Q: The target is a bacterial short subunit dehydrogenase with this sequence: MNRLNEKVALVMGAGRGIGRATAKLFASEGAKVAVLSRTQTQIDAVVSEIAAAGGTAIGIRCDISEAEQILSAVDKVVTTWGAIDILVNNALDSSVVFSTVGLLPVSMTPC

The starting minibinder is: PSLKDMILDVLYEELGIDEEDVEEPIVLKDEEVEDEYIELQIVVFFKKDGVLVVNVLIIKKPDGLEMYYNIATIEGSDNEDIKRLLLR

Structure prediction before any mutation:
Amino acid sequence: MNRLNEKVALVMGAGRGIGRATAKLFASEGAKVAVLSRTQTQIDAVVSEIAAAGGTAIGIRCDISEAEQILSAVDKVVTTWGAIDILVNNALDSSVVFSTVGLLPVSMTPC
Amino acid sequence: PSLKDMILDVLYEELGIDEEDVEEPIVLKDEEVEDEYIELQIVVFFKKDGVLVVNVLIIKKPDGLEMYYNIATIEGSDNEDIKRLLLR
């Protein structure tokens, strides 16, 4: 049913692609979703889609390469909903540690 | 077996996940598939409680497929722990 009911989720890179799908999925499961992306128009669209489906979301423009914007985004979510229960990091950049499964050791694919 | 089934079998073994403890996972991906690689996200809901999100990268090599993954989800206990984890 609502597998994430009343959970607060912060979804990075949620303006398009897989991140957008994750934000919508989490909201459909009852989560309160913070939609983070660099692009305000993408954020507004995702928040509207979630609201139209009866979900709960807020949008936060955030460049994840800027530490101060990340800190500000976390503070805004906590101020709005009291906590963050789940963080979803969709970044596949050189700072992400990968594990090799039955294959050669991982190197981060540049993006 | 399908590529999805193969990915899930390997992933569950790597993470020590018992299939009886989880619901059927949701696979999220861009419908566009590259000849050289596949990016997808697997969302696993535990039957009792909890969620796990795994980013998966499949790279096509001359001799087969290489699978790479990381855990996309971080469950925090308080705001300062979350900030610390995000900035590392």

A: All structures and outcomes here are computed predictions rather than measurements, so real binding may differ.

Q: In the first trial, is the binder's E23D/E66D variant expected to bind the target worse?

A: No, about equally. Aspartate keeps the charge but shortens the reach: binder position 23 loses its salt bridge to target R3, and position 66 its faint contact with target L103. The binder shifts and its E32 pairs with target R16, perhaps compensating. The parent sequence, meaning the best design so far, remains the starting one.

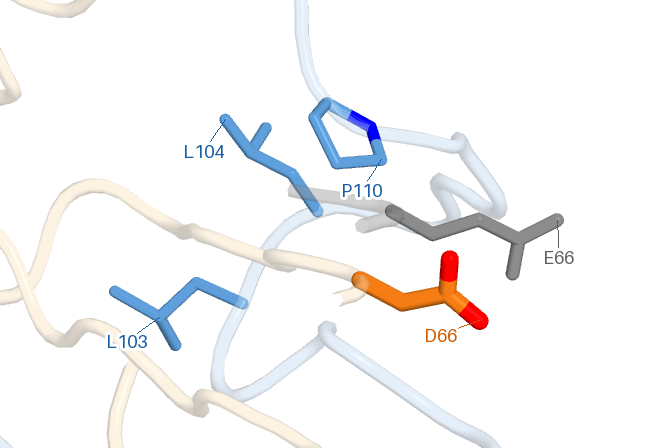
E66D is shown near target L103, L104 and P110, with the old side chain gray, the new one orange and target residues blue. Throughout, dashed lines are the polar contacts of just the one model drawn; the discussion ignores those that don't recur across predictions.

Q: Does L57W/E75Q improve predicted binding?

A: No, it's roughly neutral. Binder L57 only grazes target F98, and the larger tryptophan finds no lasting partner. Binder position 75 trades a light touch on target D85 for packing against target I86, while the binder shifts and its first helix leaves target V101. Neither replacement is kept.

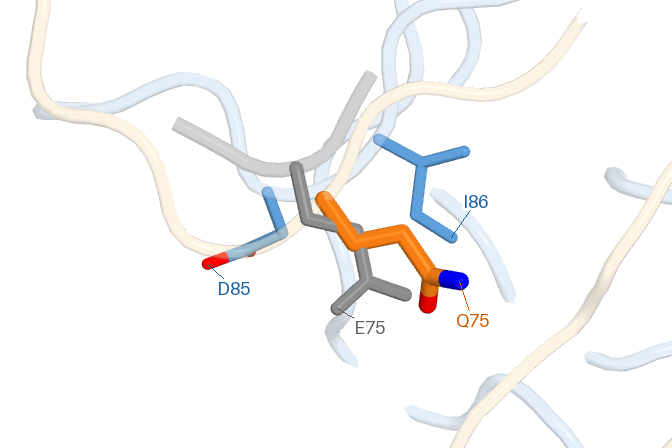
E75Q is shown with target D85 and I86.

Q: Does V43Y/M67I render the binder less effective in the predictions?

A: Yes, less effective, so both are dropped. In the binder's second strand, V43 rests on target L25; tyrosine also reaches target F26 and hydrogen bonds to target T22. In the fourth strand, binder I67 still packs against target V101 but lacks methionine's backbone hydrogen bond to it. Either that loss or crowding by the ring could outweigh the added contacts.

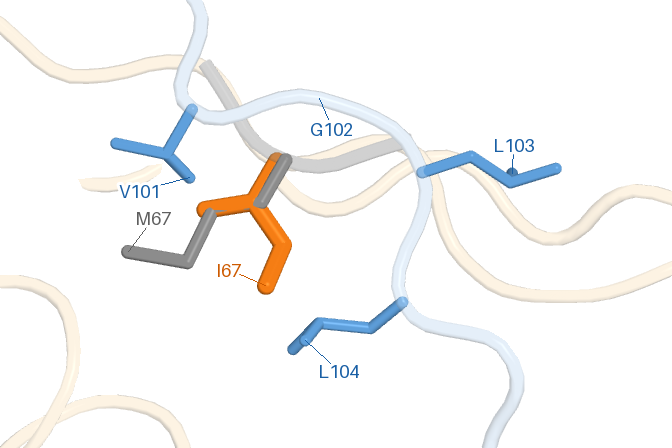
M67I is shown beside target V101 through L104.

Q: Explain how Q41N changes predicted binding.

A: It boosts it, and this variant becomes the parent sequence. Both amides, on the binder's second strand, pack against target I18 and hydrogen bond to target T22 and N90, so the direct contacts don't explain the gain. The shorter side chain may let the sheet settle closer, since binder L28 now meets target L25 and binder V51 meets target F26.

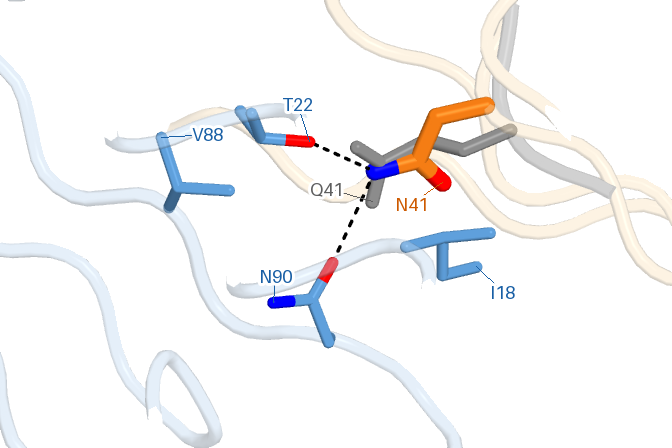
Q41N is shown among target I18, T22, V88 and N90.

Q: What happens to binding in the G64A/K83W variant?

A: It is predicted to fall sharply, and the pair is discarded. K83, on the binder's second helix, lies against target L71 and V74 and forms a salt bridge with target D75, which tryptophan cannot do. Binder G64 just brushes target L103 and V106. The variant cannot be placed reliably on the target, so the cause stays uncertain.

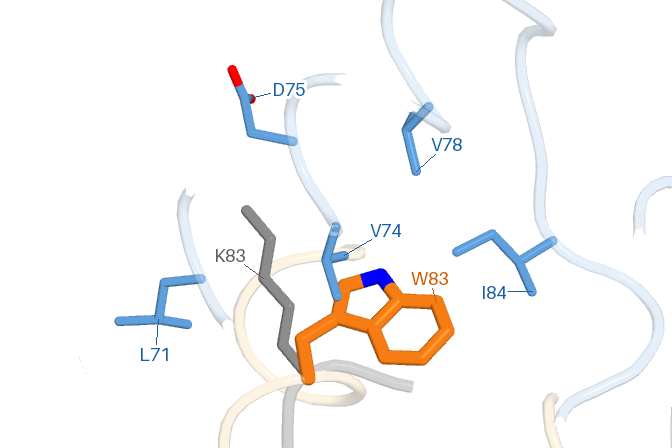
K83W is shown with target L71, V74, D75, V78 and I84.

Q: Is the I26L/V43P variant expected to bind worse?

A: Yes, worse, so the parent sequence stands. Binder I26 and V43 both pack against target L25. Proline keeps that contact, whereas leucine hardly reaches it. Proline also lacks the backbone NH used in strand pairing, so either replacement could be responsible.

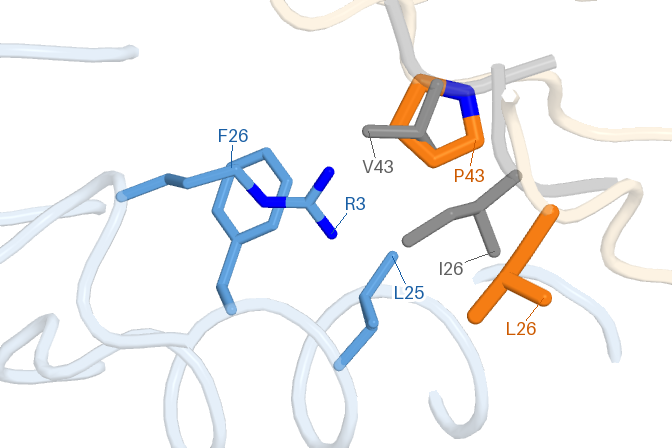
V43P and I26L are shown with target R3, L25 and F26.

Q: Does L65E/M67Q improve modelled binding?

A: No, it's roughly neutral, and neither is kept. Binder L65 and M67 hold the target's V101 to V106 stretch through packing and backbone hydrogen bonds, which the polar replacements give up. The binder shifts, gaining contacts with target G17, I18 and L25, so its grip on that stretch seems replaceable.

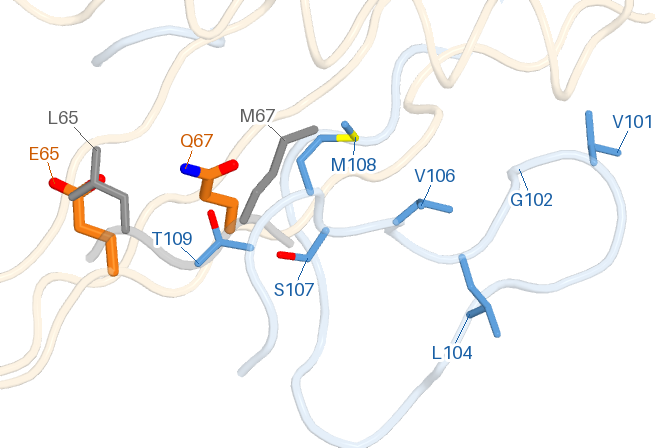
M67Q and L65E are shown with target residues including V101, L104, V106 and T109.

Q: Does Y69F/L86I render the binder less effective?

A: No, it is predicted to be equally effective. Binder Y69 packs against target S99 and V101, with a backbone hydrogen bond to the serine, while phenylalanine makes no stable contact. In the binder's second helix, I86 keeps target I70 and L87 but loses target M12. New contacts with target G17 and I18 may offset this. The parent sequence is unchanged.

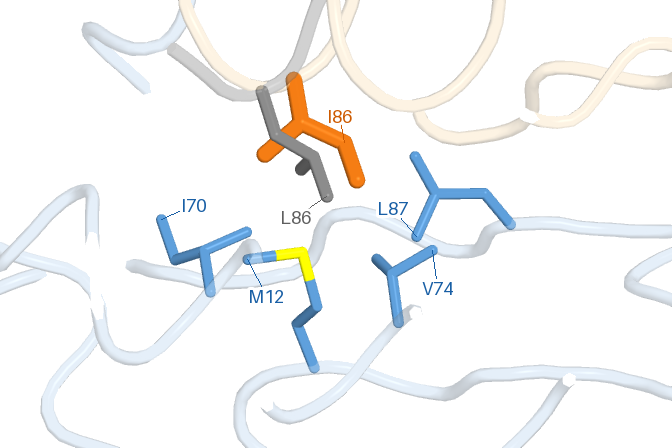
L86I is shown among target M12, I70, V74 and L87.

Q: Briefly, how does E39S change predicted binding?

A: It leaves binding as is, and the variant is set aside. Glutamate, in the binder's second strand, lies against target L92, while the small serine only skims target I18. Binder D30 exchanges its salt bridge with target R16 for packing against that isoleucine, possibly an even trade.

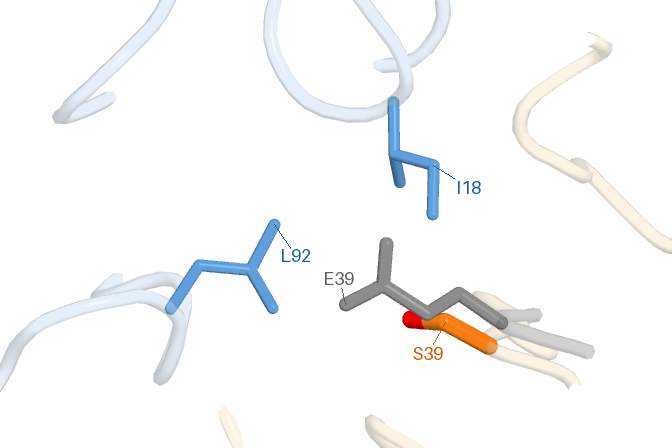
E39S is shown with target I18 and L92.

Q: What happens to binding with D30L/F45W?

A: It is expected to drop steeply, so the pair is rejected. Leucine at binder position 30 gives up the salt bridge to target R16 and settles against target G17 and I18. Tryptophan retains binder F45's contacts with target R3, L4 and E29, adding target L25. The lost charge pair or the bulkier ring might be at fault; this trial cannot separate them.

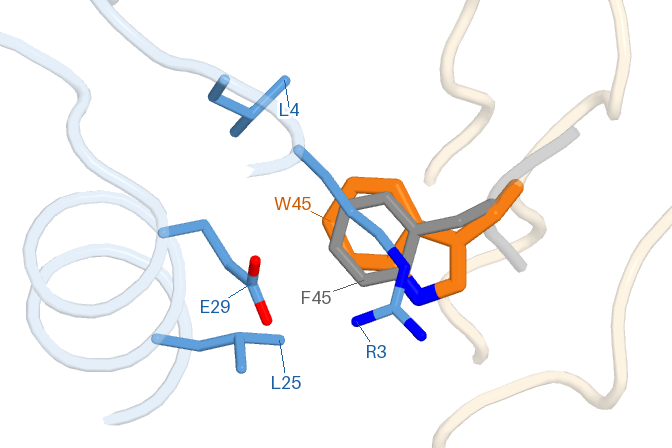
F45W is shown with target R3, L4, L25 and E29.

Q: Is the D9E variant predicted to bind worse?

A: No, about equally, and it isn't kept. Neither acid at this position in the binder's first helix holds a contact with the target, so the extra length plausibly matters little.

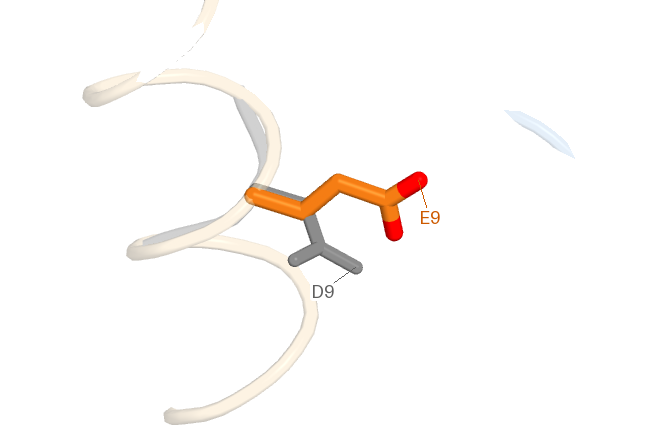
D9E is shown with no target residue close enough to draw.

Q: Does L8I improve computed binding?

A: No, it's roughly neutral. This also lies in the binder's first helix, and neither leucine nor its isomer engages the target. A few contacts change elsewhere, and the parent sequence stays.

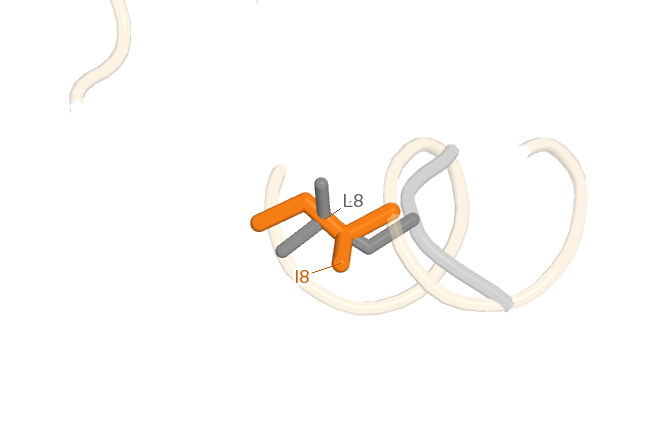
L8I is shown with no target residue nearby.

Q: Does E39S/S77A render the binder less effective?

A: No, it is predicted to be more effective, and both join Q41N in the parent sequence. Binder position 39 again loosens its contact with target L92. In a binder loop, A77 lightly touches target I84, where serine had no steady partner. Binder N55 and E75 also gain packing against target N90 and I86, respectively. Since E39S alone is neutral, the gain seems to need S77A, whose methyl group may suit the nonpolar neighbor.

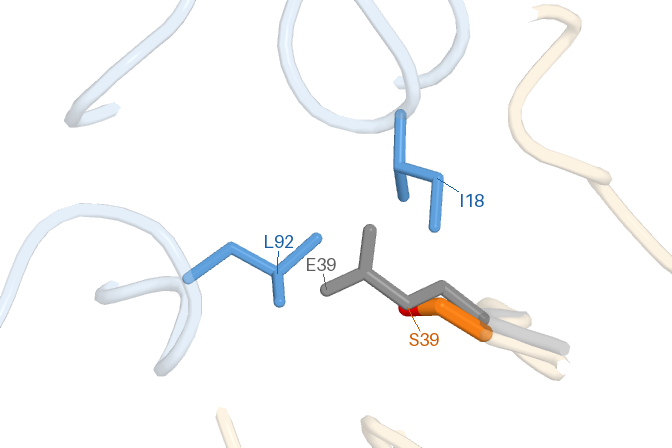
E39S is shown beside target I18 and L92.

Q: How does I58W/K83N change predicted binding?

A: It erodes it severely, and both are dropped. Binder position 58 loses only a glancing contact with target L104, but the short, neutral N83 loses lysine's packing against target L71 and V74 and its salt bridge to target D75. Both trials that replace this lysine fare badly, suggesting it matters, though neither changes it alone.

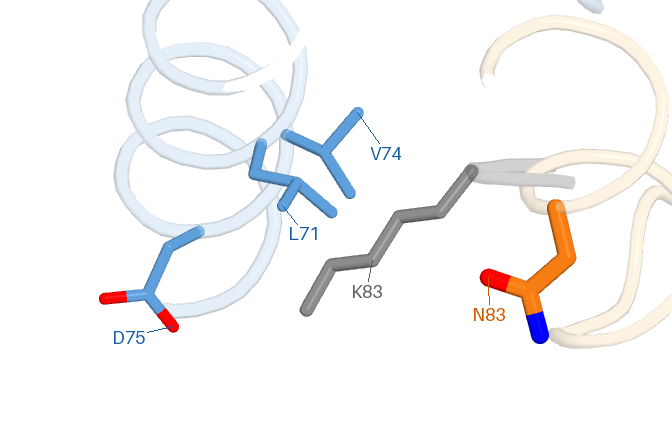
K83N is shown with target L71, V74 and D75.

Q: What happens to binding in the D49E/V51F variant?

A: It is predicted to go far down, so the parent sequence holds. V51, in the binder's third strand, fits among target L4, F26 and I86. Phenylalanine loses target F26 despite being larger, hinting that it doesn't fit. Binder position 49 also loses a slight contact with target K7, so the blame can't be assigned to one replacement.

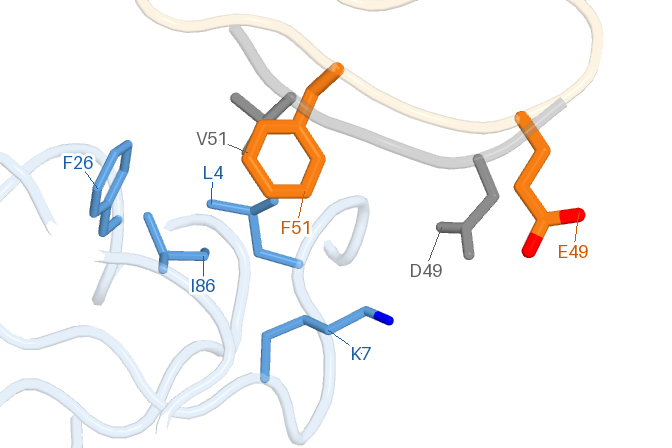
V51F and D49E are shown with target L4, K7, F26 and I86.

Q: Is the F45M variant expected to bind worse?

A: Yes, worse, and binder F45 stays. Methionine still meets target R3 and L4 but no longer target E29, and binder N55 loses its hydrogen bond to target N90. As a lone replacement, it suggests that a flat, rigid ring fills this site better than a flexible chain.

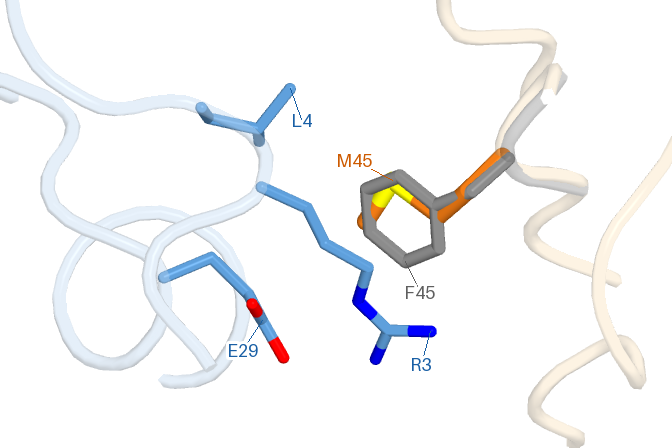
F45M is shown with target R3, L4 and E29.

Q: Does D30L/Y68V improve predicted binding?

A: Yes, and both enter the parent sequence. The binder shifts: its position 30 leaves target I18, which binder L28 and K29 take up. Binder position 68 moves from target F98 and T100 to target V97, a plausible match for a small nonpolar side chain. Neither replacement can claim the gain alone. D30L's presence here casts suspicion on F45W in the earlier pairing, though the background differs.

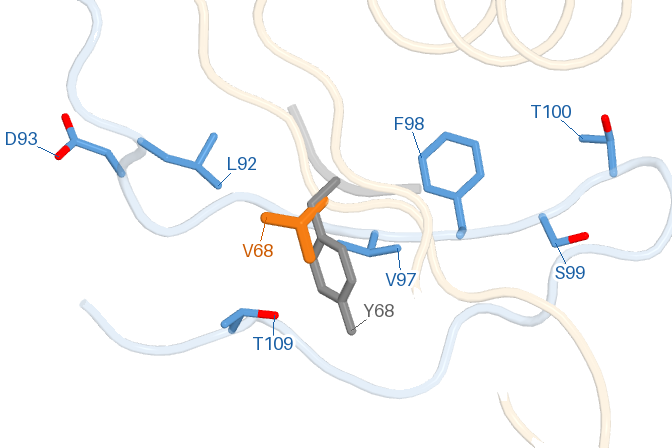
Y68V is shown with target residues including V97, F98, S99 and T100.

Q: Does E75Y render the binder less effective?

A: Yes, it is predicted to be far less effective, and it is discarded. Glutamate and tyrosine, in the binder's fifth strand, both lie against target I86, so the local contacts don't explain the loss. The binder shifts and its K29 leaves target I18, so the ring may disturb the overall seating.

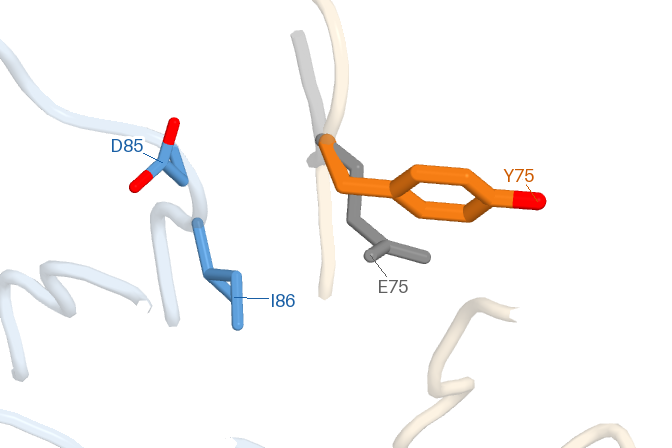
E75Y is shown with target D85 and I86.

Q: Which design is best overall?

A: The one carrying D30L/E39S/Q41N/Y68V/S77A, which has a confidently modelled interface and is predicted to bind far better than the start: PSLKDMILDVLYEELGIDEEDVEEPIVLKLEEVEDEYISLNIVVFFKKDGVLVVNVLIIKKPDGLEMVYNIATIEGADNEDIKRLLLR

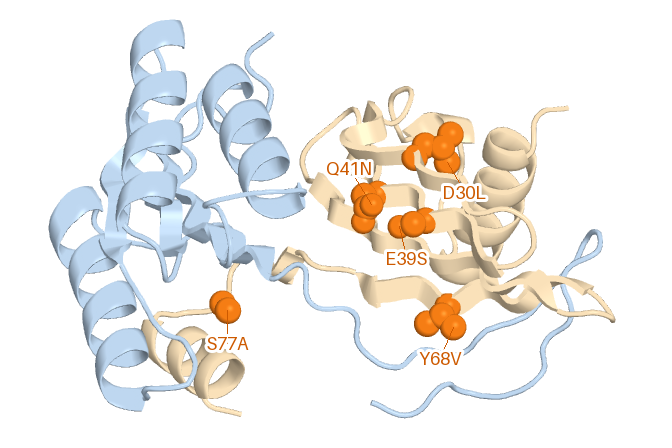
The whole final complex is shown with the target pale blue, the binder pale orange and side chains that differ from the start as orange spheres.

Q: What does this target want from a binder?

A: The predictions favor a closely fitted nonpolar sheet face: binder I26, L28, V43, V51 and V53 cover target L4 and the helix running through target I18, L25 and F26. They prefer asparagine to glutamine at binder position 41, and phenylalanine to methionine at 45. Binder A72, I74 and G76 pair through their backbones with target N89, L87 and D85, while binder N55 hydrogen bonds to target N90.

On the binder's second helix, they favor aliphatic I82, L86 and L87 against the patch around target I70 and I84, with binder K83 supplying both packing and a charge for target D75. Small side chains at binder positions 39, 68 and 77 and leucine at 30 accompany gains, though only in pairs. Contacts with the target loop around V101 appear negotiable.

The predictions argue against tyrosine at binder position 75 and, less certainly because the replacements come paired, against removing K83, putting proline at 43, or introducing bulkier aromatic side chains at 43, 45 or 51.